Mutational analysis of a minibinder against a bacterial VOC family protein

Target sequence: MQKDERGGTQVVYPFLRYADAPAAIDWLVTAFGFEKHAVHADGAGGIAHAQLTLGTGMVFVSSMRGDARERPPGDLNFDGGISIYVEDVDGHFERAQAAGAEIISVPVDQPYGARDYACRDPEGNLWSFGNYHP

Starting binder sequence: GMLLPFEYRSKKGKWLEFAIIVKNEKEAQKFEKAFKKIAEAFDNGASEEEVKKLKKELEKEMNPKEQRIFAAAYQVIKRALLN

Modelled complex:
Amino acid sequence: MQKDERGGTQVVYPFLRYADAPAAIDWLVTAFGFEKHAVHADGAGGIAHAQLTLGTGMVFVSSMRGDARERPPGDLNFDGGISIYVEDVDGHFERAQAAGAEIISVPVDQPYGARDYACRDPEGNLWSFGNYHP
Amino acid sequence: GMLLPFEYRSKKGKWLEFAIIVKNEKEAQKFEKAFKKIAEAFDNGASEEEVKKLKKELEKEMNPKEQRIFAAAYQVIKRALLN
Repeated sequence: MQKDERGGTQVVYPFLRYADAPAAIDWLVTAFGFEKHAVHADGAGGIAHAQLTLGTGMVFVSSMRGDARERPPGDLNFDGGISIYVEDVDGHFERAQAAGAEIISVPVDQPYGARDYACRDPEGNLWSFGNYHP
Repeated sequence: GMLLPFEYRSKKGKWLEFAIIVKNEKEAQKFEKAFKKIAEAFDNGASEEEVKKLKKELEKEMNPKEQRIFAAAYQVIKRALLN
């Protein structure tokens, strides 16, 4: 999510599946400030593949396929959620709160020298936004 | 490069999904096999120390660039599935 020279090139990308991916993409744009880098419809009202960016970070989004191999609802979380870098943590928090994100923790300064907050999106995925400097 | 998505559902109901970019299908197969072995080891209750030994064995078949990708993915898998 940071510049390549700081810790190398981003090599692992979060991959998110939504029951209503078109609505989720619109919400992620409004609430979190993601930009649509690419969006490919699946021809059935869903999303085959989408790439969303926030700053230098990228996440991938697709529709759920609806078979038994798909993730259970609400269990996309790593311990601590999907972590995304943002420079203005408080401003980002206010935007997310205004758009209806479920706030899990408000912005706080952490002992490791960063400020972050956490929330859930409308389908229950856990997100963490912060300005961690290693 | 080509996109390699990886997904894993743990016995405890945790879900892990991410993607990497790989050079070709041979590299994709190598990573997919390695990720699955690491994920299953954590899911079956192996300690971090035990899984680090497995990681070292798997790295023997990887060049330095592949090892960097694998190290990043390892941390993601560990965060999701350890404990």

The site combined target strands bearing Phe15, Arg17 and Phe60 with loops bearing Val11 to Tyr13, Arg69, Arg71 and Phe78. The binder met it with two strands and its third helix. All structures and binding effects came from computation rather than measurement. Each step mutated the template, the best binder up to that point.

1. A46K altered a loop alanine with no steady target contact. The mutation had a neutral predicted influence on binding and was dropped. The lysine made no lasting contact either.

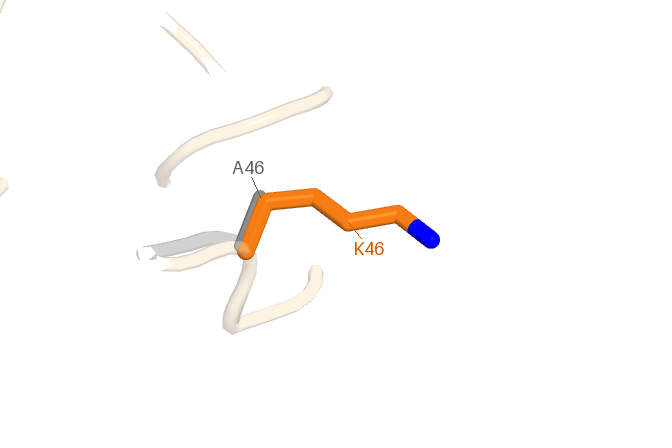
A46K, with the old binder laid onto the new pose and no target residue near enough to draw (old side chains gray, new ones orange, target residues blue in close-ups). In every panel, a dashed line is a polar contact in that particular model; the text follows the consensus of the predictions, so the two can differ.

2. A80L enlarged a third-helix alanine that lacked a stable target contact. Modelled binding moved neither up nor down, and the template stood. Leucine reached target Asn77, a polar partner that probably offered little to a hydrophobic group.

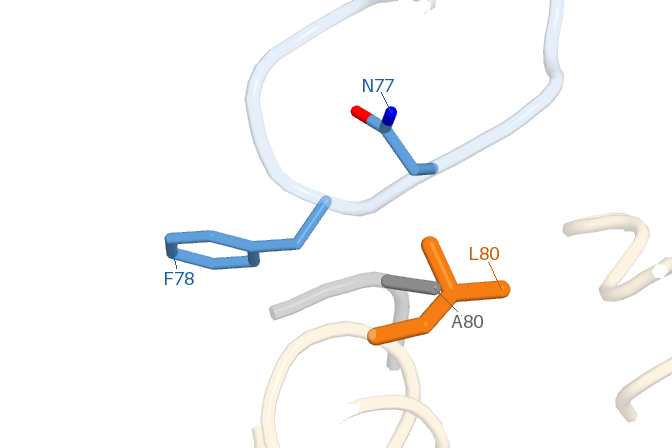
A80L with target Asn77 and Phe78.

3. A80I placed isoleucine at the same position. The variant was expected to bind on par with the template and was set aside. Isoleucine lay against target Phe78, but even this nonpolar pairing brought no evident gain.

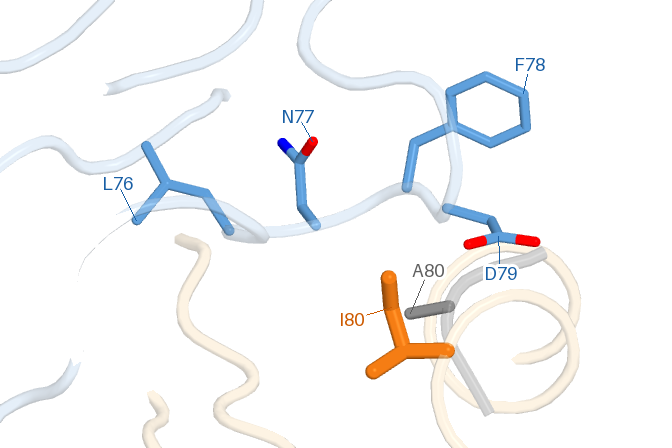
A80I with target Leu76, Asn77, Phe78 and Asp79.

4. L3I and E7A changed the first strand, where Leu3 rested on target Phe60 and Glu7 grazed target Arg17 and Arg69. Together they favored predicted binding and gave a new template. Ile3 touched target His49 as well as Phe60, Ala7 had no steady partner, and binder Ala19 gained target Phe15. Snugger packing may have helped, although neither mutation was tested alone.

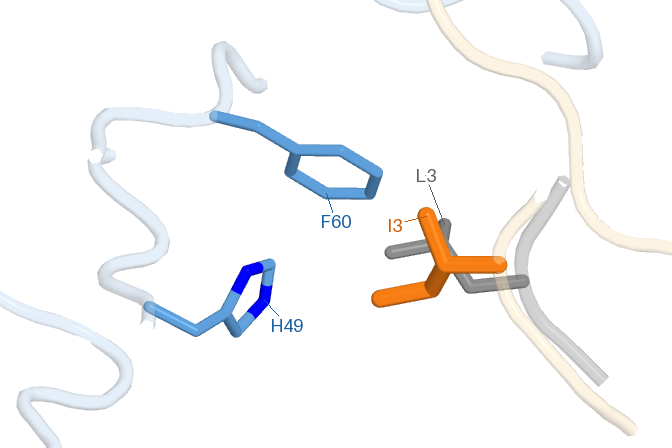
L3I with target His49 and Phe60.

5. I20T and P64K replaced a second-strand isoleucine touching target Val12 and a third-helix proline without a steady contact. Computed binding stayed level, and neither was retained. Threonine, also β-branched, preserved the Val12 contact, while Lys64 found no partner. Binder Arg68 gained a hydrogen bond to the backbone of target Thr9.

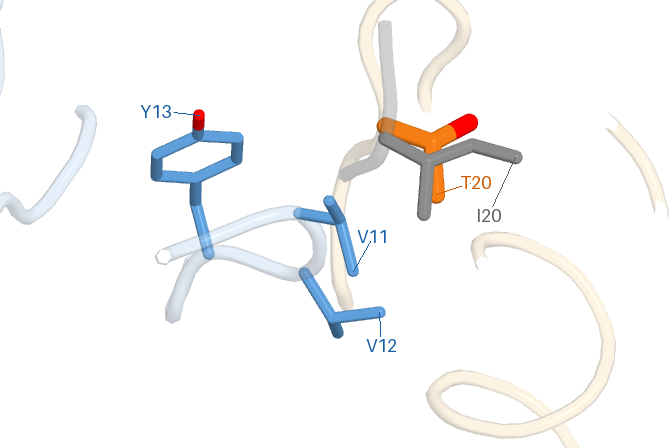
I20T with target Val11, Val12 and Tyr13.

6. F18W and A72H enlarged second-strand Phe18, which lay on target Val12, and third-helix Ala72, which brushed target Val11 and Val12. The variant was predicted to bind far more weakly and was discarded. It could not be placed reliably on the target. Crowding around the valines was plausible, but either mutation could have been responsible.

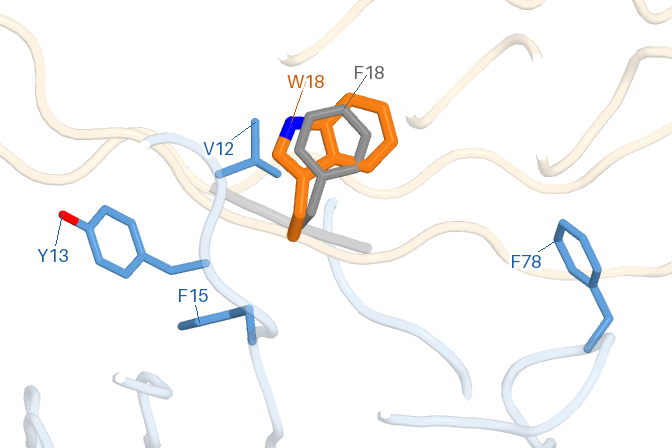
F18W with target Val12, Tyr13, Phe15 and Phe78.

7. R68A shortened a third-helix arginine in marginal contact with target Thr9 and Val11. Its modelled effect was neutral, leaving the template unchanged. Alanine had no steady contact, suggesting that the arginine had contributed little.

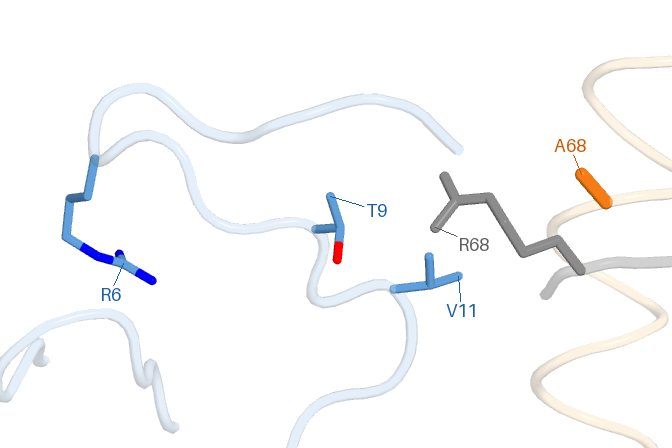
R68A with target Arg6, Thr9 and Val11.

8. K36E reversed the charge of a first-helix lysine that had no persistent target contact. Predicted binding moved upward, and the mutation entered the template. Glu36 also lacked a steady partner, so contacts did not explain the gain. Longer-range attraction to nearby target Arg69 was one possibility.

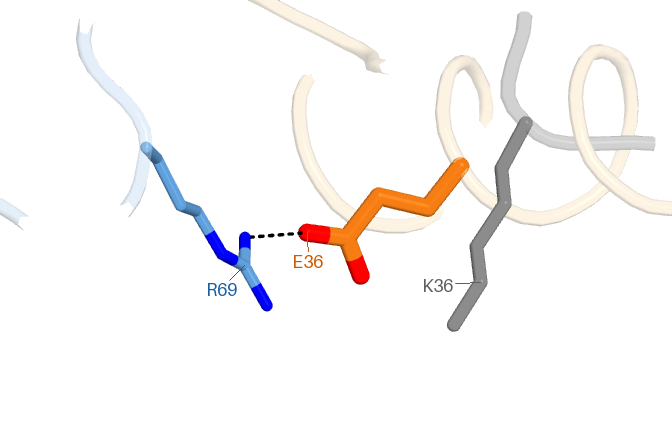
K36E with target Arg69.

9. A72F put an aromatic ring in place of the third-helix alanine skirting target Val11 and Val12. The variant was expected to bind more weakly than the template and was rejected. Phenylalanine did pack against Val11, but may have been too bulky for the gap, as histidine may have been in step 6.

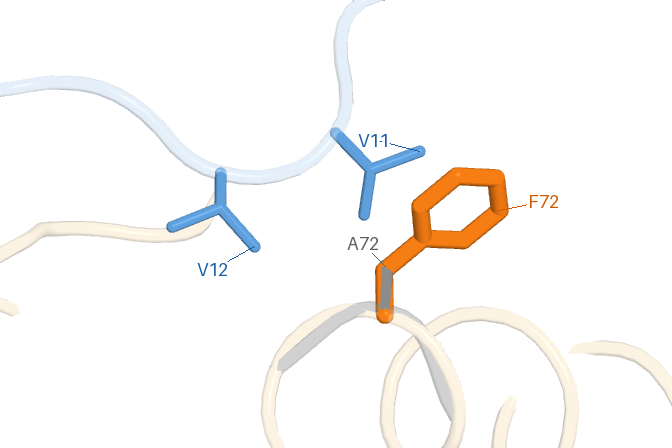
A72F with target Val11 and Val12.

10. A19L and V76Q were introduced together. Second-strand Ala19 shared a backbone hydrogen bond with target Tyr13 and touched target Phe15 and Phe60, while third-helix Val76 only grazed target Val12. The pair strongly disfavored predicted binding and was dropped. No dependable binding geometry emerged. Leucine may have pried the paired backbones apart, although the polar glutamine could also have contributed.

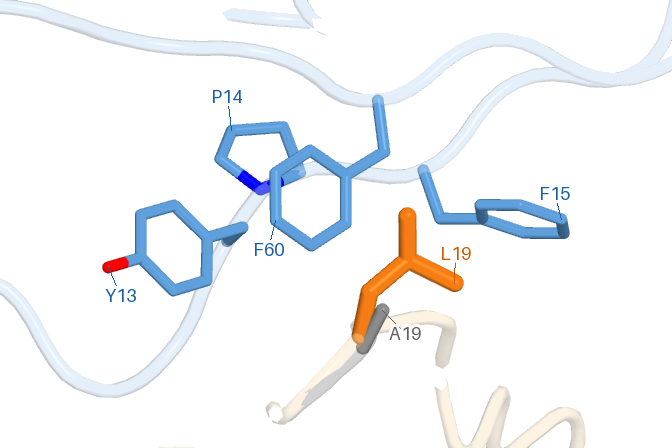
A19L laid onto the earlier design's pose, with target Tyr13, Pro14, Phe15 and Phe60.

11. P5M replaced a first-strand proline resting on target Phe15. Modelled binding held steady, and the template was kept. Methionine touched the same ring, apparently exchanging one nonpolar contact for an equivalent one.

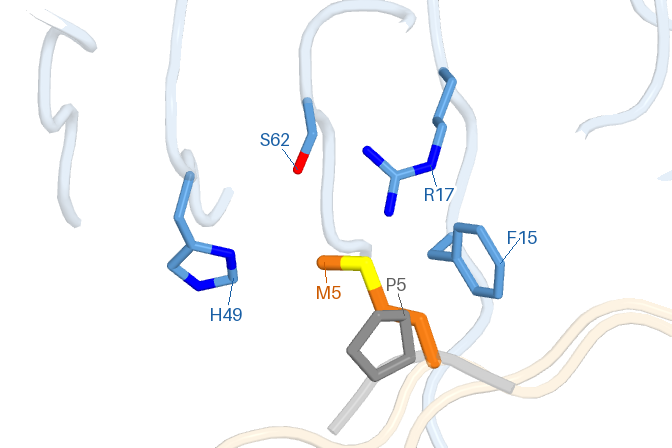
P5M with target Phe15, Arg17, His49 and Ser62.

12. E17L and A19I altered the second strand. Glu17 then formed a salt bridge with target Arg71, and Ala19 adjoined target Tyr13, Phe15 and Phe60. The variant was expected to bind much more weakly and was not retained. Its placement on the target was uncertain. Leucine could not form the salt bridge, and isoleucine may have overfilled position 19, but their effects were inseparable.

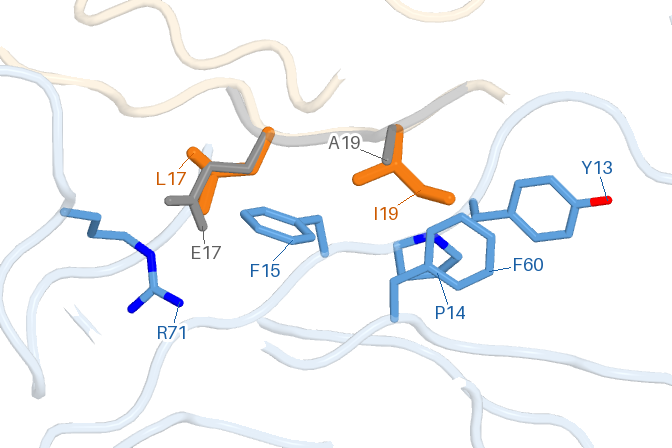
E17L and A19I laid onto the earlier design's pose, with target Tyr13, Pro14, Phe15, Phe60 and Arg71.

13. R79A truncated a third-helix arginine that had lost its contact with target Phe78 at step 4. The predicted influence was neutral, and the mutation was set aside. Alanine likewise engaged nothing steadily, consistent with a peripheral position.

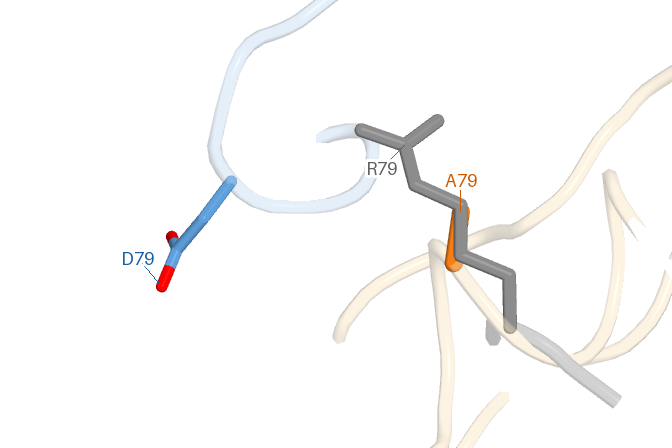
R79A with target Asp79.

14. P5E introduced an acid in place of the first-strand proline on target Phe15. Computed binding rose sharply, and the variant became the template. Glu5 kept the Phe15 contact, formed salt bridges with target Arg17 and Arg65, and made a backbone hydrogen bond to target Arg69. Binder Lys14 also gained a salt bridge with target Asp79, while Ile3 lost target His49. Because methionine had made no difference, charge complementarity probably mattered more than removing proline.

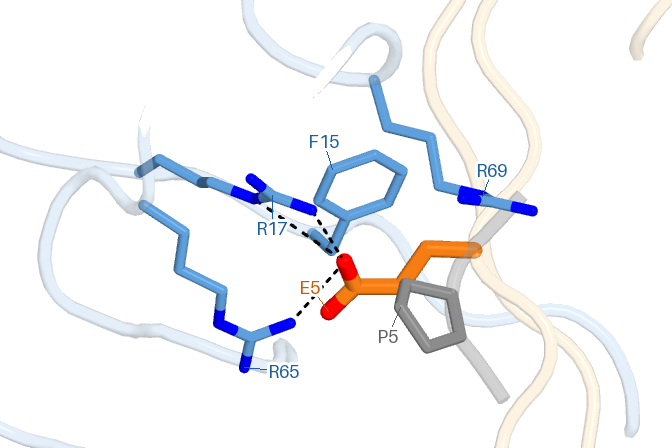
P5E with target Phe15, Arg17, Arg65 and Arg69.

15. R9Y replaced a first-strand arginine that formed a salt bridge with target Asp75. The variant was predicted to bind far more weakly, so the template stood. Tyrosine found no steady partner, and the hydrogen bond from binder Glu5 to target Arg69 also disappeared. The lost charge pair had probably helped anchor this target loop.

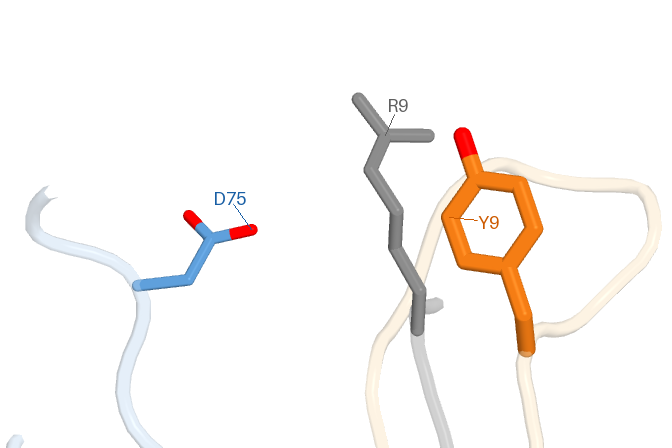
R9Y with target Asp75.

16. L16R put a charge in place of the second-strand leucine lying against target Phe78. It strongly disfavored modelled binding and was rejected. Arginine only brushed target Phe78 and Asp79, and binder Arg9 and Lys14 lost contacts with target Asp75, Leu76 and Asn77. Removing the hydrophobic support probably loosened the binder's hold on the loop.

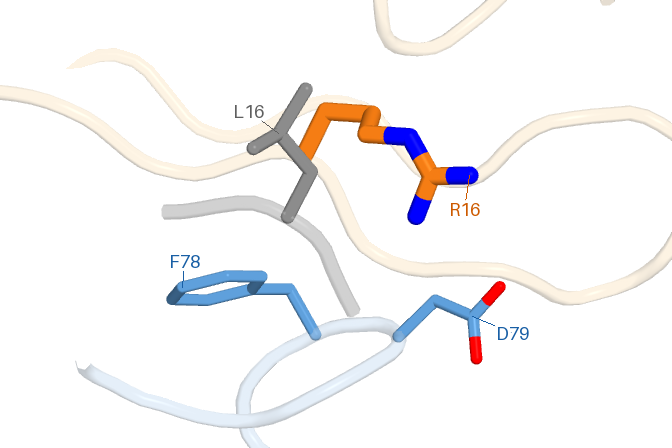
L16R with target Phe78 and Asp79.

The best design came from step 14 and carried L3I, P5E, E7A and K36E. It was predicted to bind far better than the starting binder, with a confidently modelled interface.

Final binder sequence: GMILEFAYRSKKGKWLEFAIIVKNEKEAQKFEKAFEKIAEAFDNGASEEEVKKLKKELEKEMNPKEQRIFAAAYQVIKRALLN

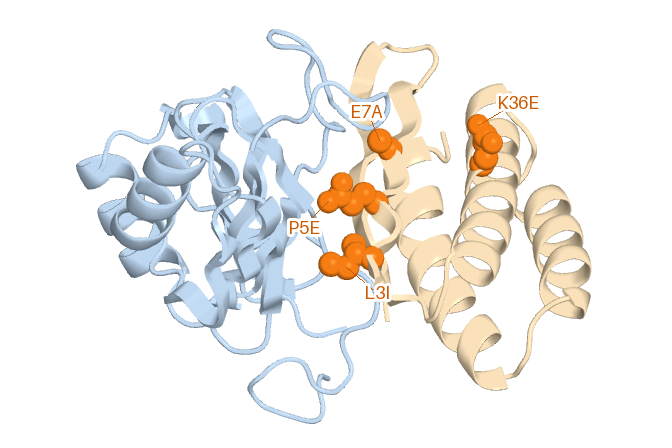
The final complex, with the target pale blue, the binder pale orange and side chains differing from the start as orange spheres.

Overall, the predictions favored an interface carried by the binder's two strands, with backbone hydrogen bonds from Ala19 to target Tyr13 and from Trp15 to target Leu76 and Phe78. They favored acids toward the target's arginines, notably Glu5 at Arg17 and Arg65, accompanied by Glu17 at Arg71, Glu32 at Arg69 and, without steady contact, Glu36. The target's Asp75 and Asp79 were matched by basic binder residues, Arg9 and Lys14. Nonpolar binder side chains covered the remainder: Ile3 on target Phe60, Leu16 on target Phe78 and Phe18 on target Val12.

The predictions argued against losing the positive charge at binder position 9, placing arginine at 16 or adding bulk at 72. Enlarging Phe18 or Ala19 and removing the charge of Glu17 also appeared risky, although these were tested only in double mutants. Mutations at positions 46, 68, 79 and 80 offered no predicted benefit.